Researcher: Which surface does this minibinder cover on its target, a DUF952 domain-containing protein from Parachlamydiaceae?

The target sequence is MREESACPAYLYKIVSPESWGESLLRNQFVPSAPDTDFIHLATAAQLPQIVQKFWSNQDHIILKLLSNKLTGRLVYEANPGGTNKYYHLYEGSIPLEAVVDITVHAISP

The starting binder is SEDDDMSDEEFEERLEELKEEIRKLAKKTGEDADVALKNLEEMPNDEELRIRLRIAVKFFAFEKRRARRGNRKGERGIRRIFIFLLRR

Modeller: Its third and fourth helices cover a hydrophobic patch spanning a target helix and neighboring strands, bordered by acidic side chains. The structures and changes in binding described here are all predictions, not measurements. Each candidate is compared with the template, the best design so far, from which it is made.

Researcher: What does E2M do, in the binder's opening loop?

Modeller: Computed binding is about the same. Neither glutamate nor methionine keeps steady contact with the target.

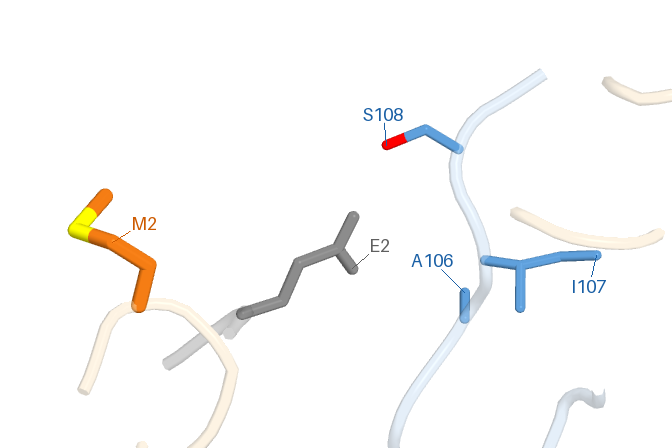
E2M near target A106, I107 and S108, with the old side chain gray, the new one orange and target residues blue. These views use one predicted model apiece and draw its polar contacts as dashes; the text follows the consensus of the predictions, so the two can differ.

Researcher: And F59L with R66Y, on helix 3?

Modeller: That is a large predicted loss. Binder F59 lies against target W20, G21, L24 and I61, whereas leucine reaches W20 and I102. Binder R66 meets target P17 and forms salt bridges with E18 and D59, while tyrosine only grazes D59. Both packing and charge pairing suffer, so neither mutation alone takes the blame.

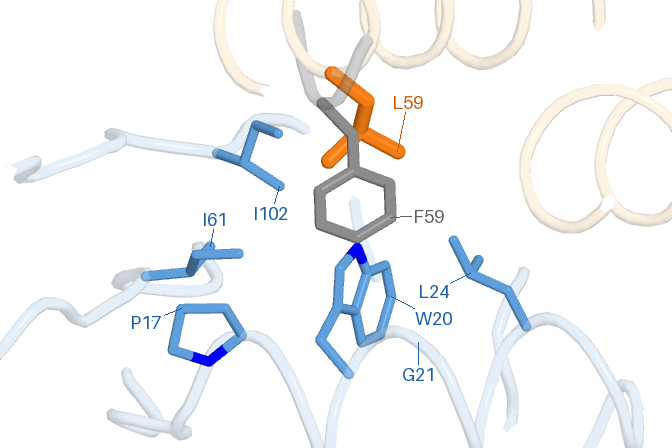
F59L among target W20, G21, L24, I61 and I102.

Researcher: What about E63Q, on the same helix?

Modeller: It is computed to be neutral. Either side chain just brushes target P17, so this charge seems dispensable.

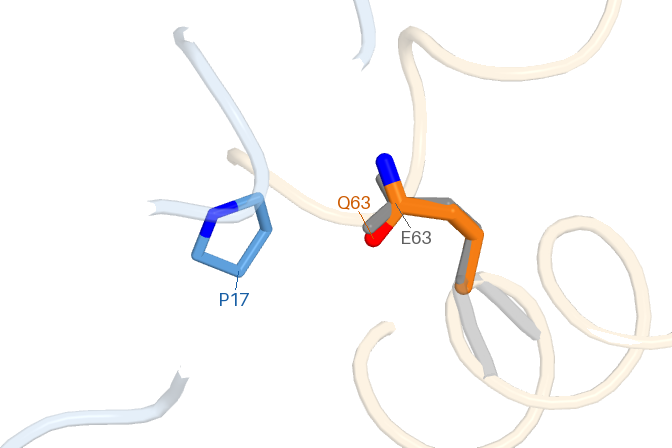
E63Q beside target P17.

Researcher: How does F59Y fare with R72A, on helix 4?

Modeller: The modelled interaction holds steady. Tyrosine keeps an aromatic ring against target W20, L24 and I61, which may be why it is tolerated. Alanine gives up the salt bridge to target E18 without evident cost in this pair.

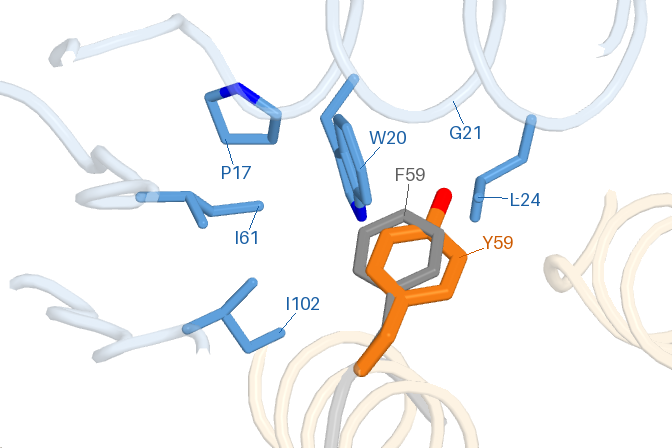
F59Y among target W20, L24 and I61.

Researcher: What happens with K58D, on helix 3?

Modeller: Computed binding goes down. Lysine pairs with target D101 and hydrogen-bonds to the backbone of I102. Aspartate still touches I102 but loses both polar links and puts a negative charge beside D101, probably causing repulsion. Binder R54 also loses its bridge to D101.

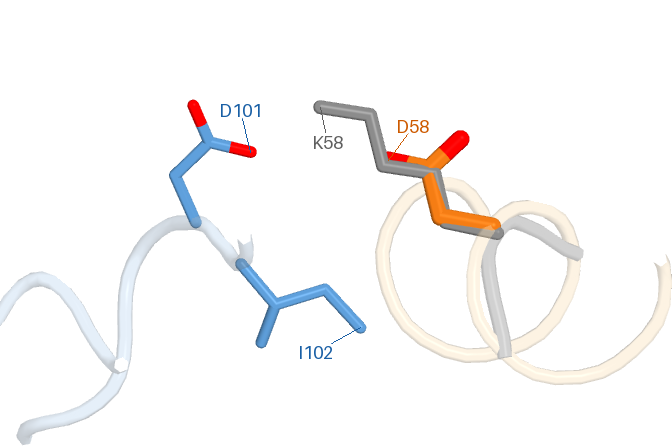
K58D beside target D101 and I102.

Researcher: And F84M with R87S, on helix 4?

Modeller: There is no clear predicted gain or loss. Phenylalanine rests on target L24 and arginine on N27; methionine merely skims L25, and serine has no lasting partner. The original contacts appear nonessential here.

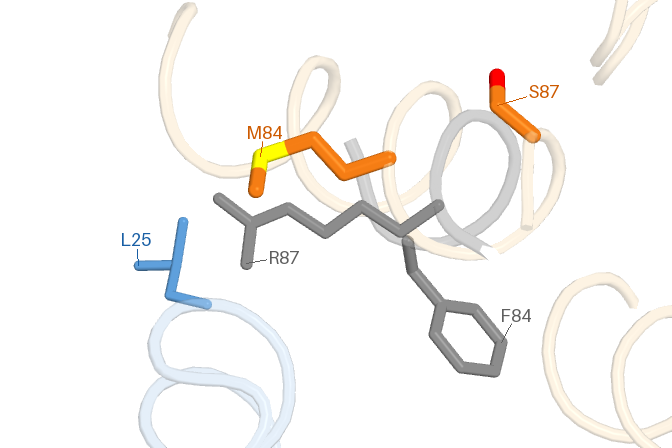
F84M and R87S with target L25, the old binder overlaid on the new pose.

Researcher: What comes of E2D with R65K?

Modeller: Computed binding hardly moves. Both mutations preserve charge. Binder position 2 remains unengaged, and position 65 on helix 3 goes from grazing target V104 and A106 to grazing only A106.

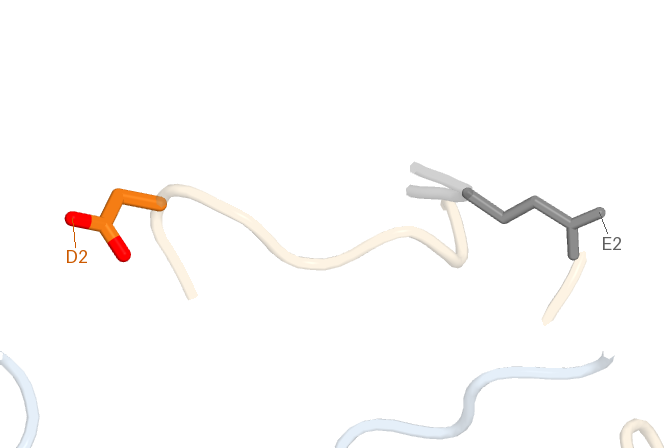
E2D, with the old binder overlaid on the new pose and no target residue close enough to draw.

Researcher: How about R72W with F84Y?

Modeller: This candidate is computed to be neutral. Tryptophan drops the bridge to target E18 and finds no steady replacement. Tyrosine keeps the contact with target L24 and also reaches L96.

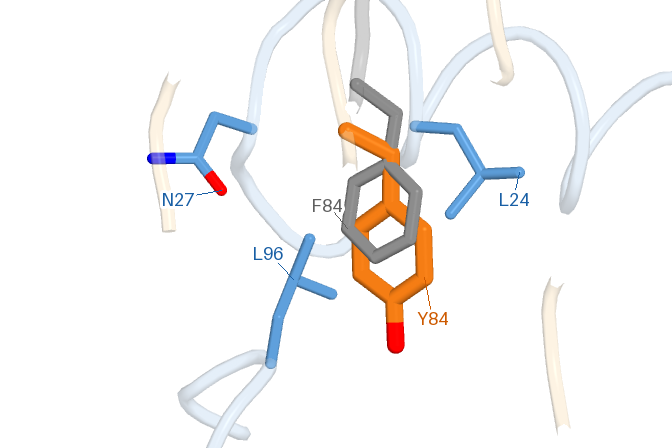
F84Y near target L24, N27 and L96.

Researcher: And R69M, on helix 3?

Modeller: The modelled interaction is about as strong as before. Arginine bridges to target D59, bonds to the I107 backbone and touches P109. Methionine lies against S108 and P109, suggesting that packing can substitute for those polar links.

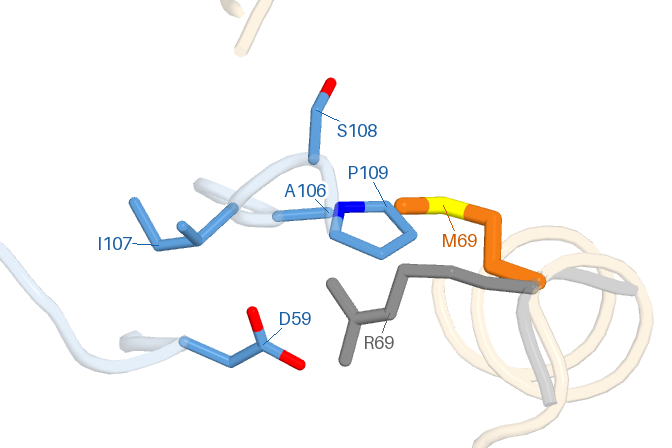
R69M near target D59, I107, S108 and P109.

Researcher: What do I51P and I55A do together, on helix 3?

Modeller: They give a predicted gain, and this candidate becomes the template. Proline keeps isoleucine's contact with target V100. Binder I55 touches target W20, V99, D101 and I102, while alanine touches only I102. The binder shifts, bringing its F59 onto target P17, its F62 onto target D59 and its K73 onto target E18, though some other contacts disappear. Smaller side chains may let the helix settle differently, but the two mutations' effects cannot be separated.

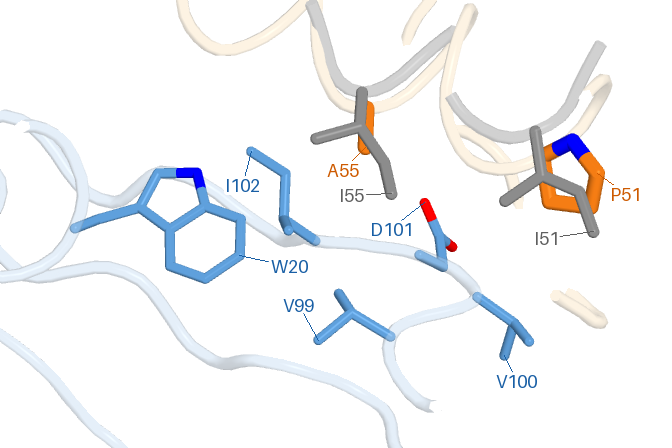
I51P and I55A near target W20, V99, V100, D101 and I102.

Researcher: On that template, what does R52L do?

Modeller: Computed binding goes up, so L52 joins P51 and A55 in the template. This helix 3 position trades contact with target E97 for L96, a plausible hydrophobic match for leucine. Binder R87 and R88 also gain hydrogen bonds, to the target's L25 backbone and N27 respectively, which may contribute.

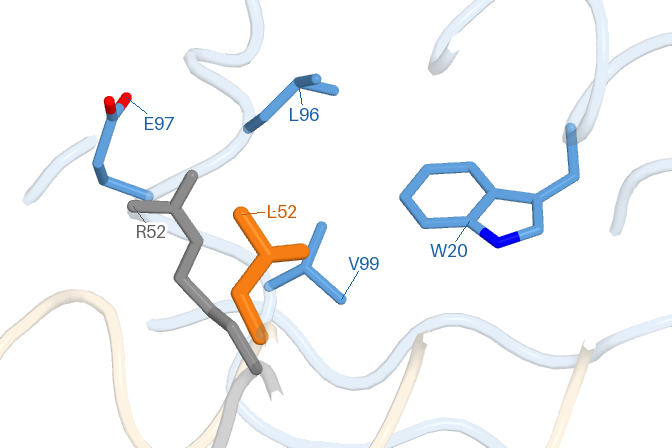
R52L near target W20, L96, E97 and V99.

Researcher: What about R80D, on helix 4?

Modeller: Predicted binding stays roughly level. Aspartate loses arginine's salt bridge to target E22 but still lies against G21 and L25, so that bridge appears to matter little.

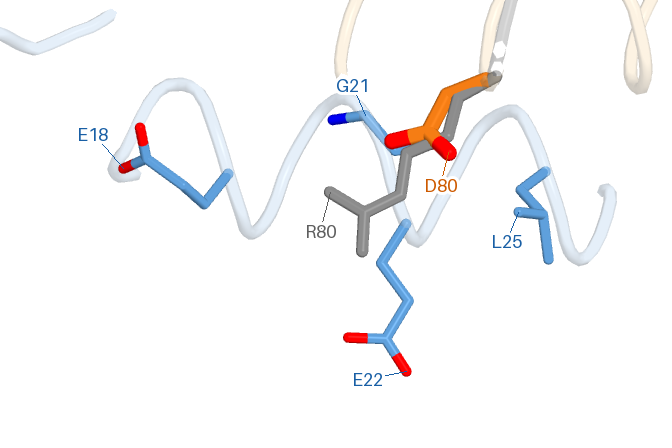
R80D near target G21, E22 and L25.

Researcher: And S7T, in the opening loop?

Modeller: It is computed to make little difference. Neither serine nor threonine engages the target consistently.

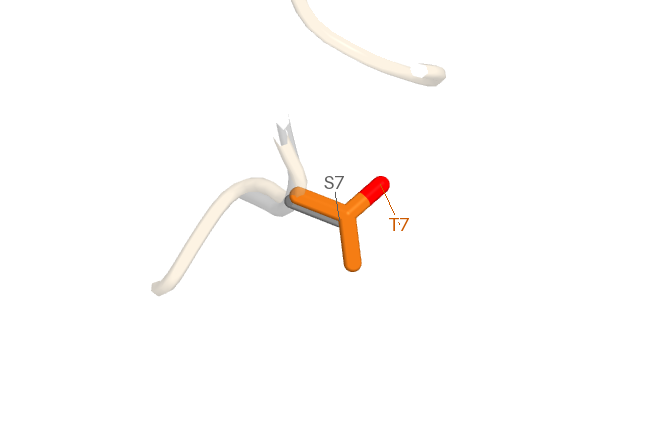
S7T, with no target residue near enough to show.

Researcher: How does D4S fare with L52W?

Modeller: The pair is computed to be unfavorable. In the opening loop, binder D4 touches target T103 and bonds to the V104 backbone; serine does neither. Tryptophan replaces leucine's packing against target L96 with a bond to its backbone, and reaches W20, L24 and V99. The lost loop attachment, the added bulk or both could be responsible.

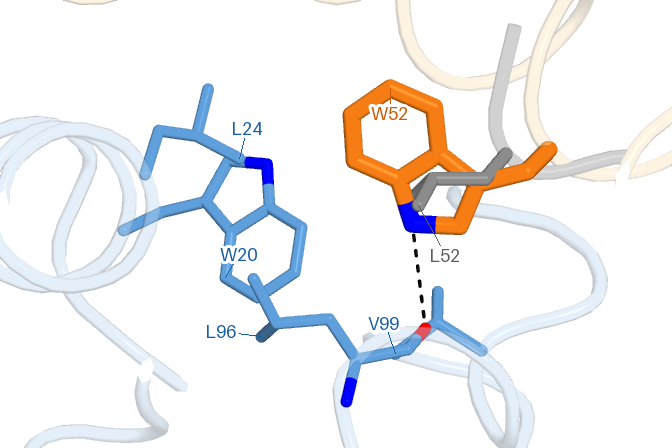
L52W among target W20, L24, L96 and V99.

Researcher: What happens with F59I and F62L, on helix 3?

Modeller: The modelled interaction gets much weaker. Isoleucine keeps target W20 and I61 and adds I102, but loses P17, G21 and L24. Leucine keeps target P17 and V104 but loses D59 and A106. These branched side chains probably cover the patch less well than flat rings, though their separate costs are unknown.

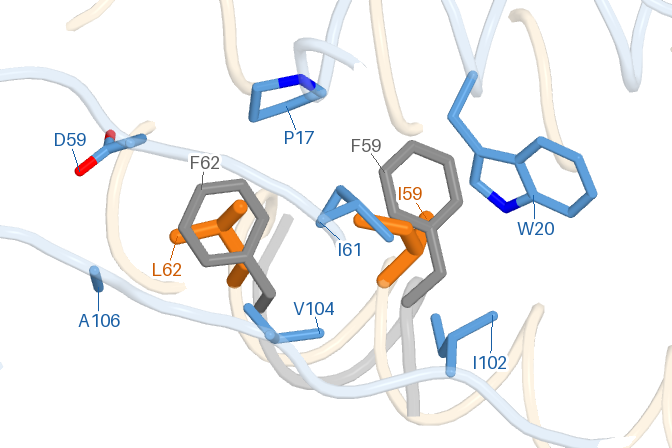
F59I and F62L among target P17, W20, I61, I102 and V104.

Researcher: And S1Q with F62W?

Modeller: Computed binding goes down sharply. Binder position 1, in the opening loop, has no steady partner either way. Tryptophan retains target P17, V104 and A106 but loses D59, while binder R66 and K73 lose their links to target E18. The larger ring may disturb its neighbors, although this candidate does not isolate it.

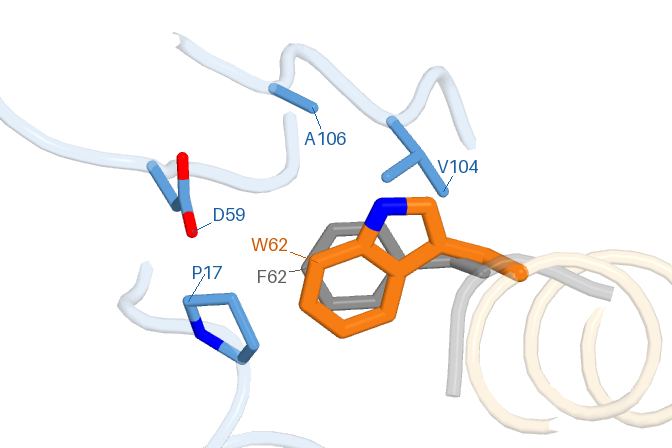
F62W near target P17, D59, V104 and A106.

Researcher: Which design is best overall?

Modeller: The one carrying I51P, R52L and I55A, with a large predicted gain over the start and a confidently modelled interface.

Its sequence is SEDDDMSDEEFEERLEELKEEIRKLAKKTGEDADVALKNLEEMPNDEELRPLLRAAVKFFAFEKRRARRGNRKGERGIRRIFIFLLRR

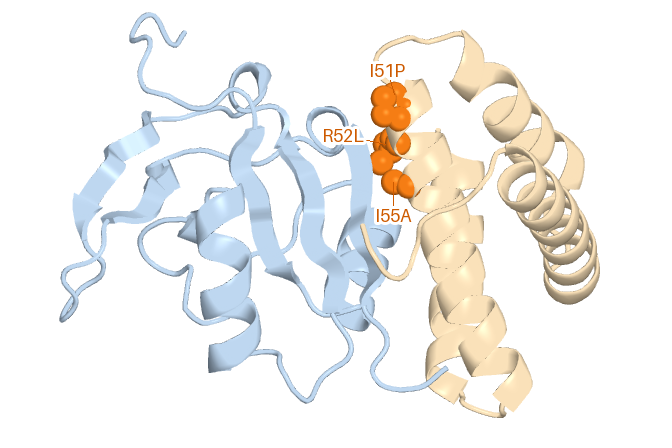
The final complex, with the target pale blue, the binder pale orange and side chains that differ from the start as orange spheres.

Researcher: So what does this target want from a binder?

Modeller: The predictions favor an interface carried by helix 3. Binder position 59 suits an aromatic ring against target W20, L24 and I61, with tyrosine tolerated, and position 62 suits phenylalanine against target P17 and V104. They also favor compact P51 and A55 together, leucine at 52 facing target L96, and lysine at 58 facing target D101. Binder R66, paired with target E18 and D59, and binder D4 look worth keeping, though that evidence comes from paired mutations. Binder positions 69, 72, 80, 84 and 87 appear more forgiving.

The predictions argue against a negative charge at binder position 58 and against replacing both phenylalanines at 59 and 62 with branched side chains. With less certainty, they also discourage leucine at 59, tyrosine at 66, and tryptophan at 52 or 62.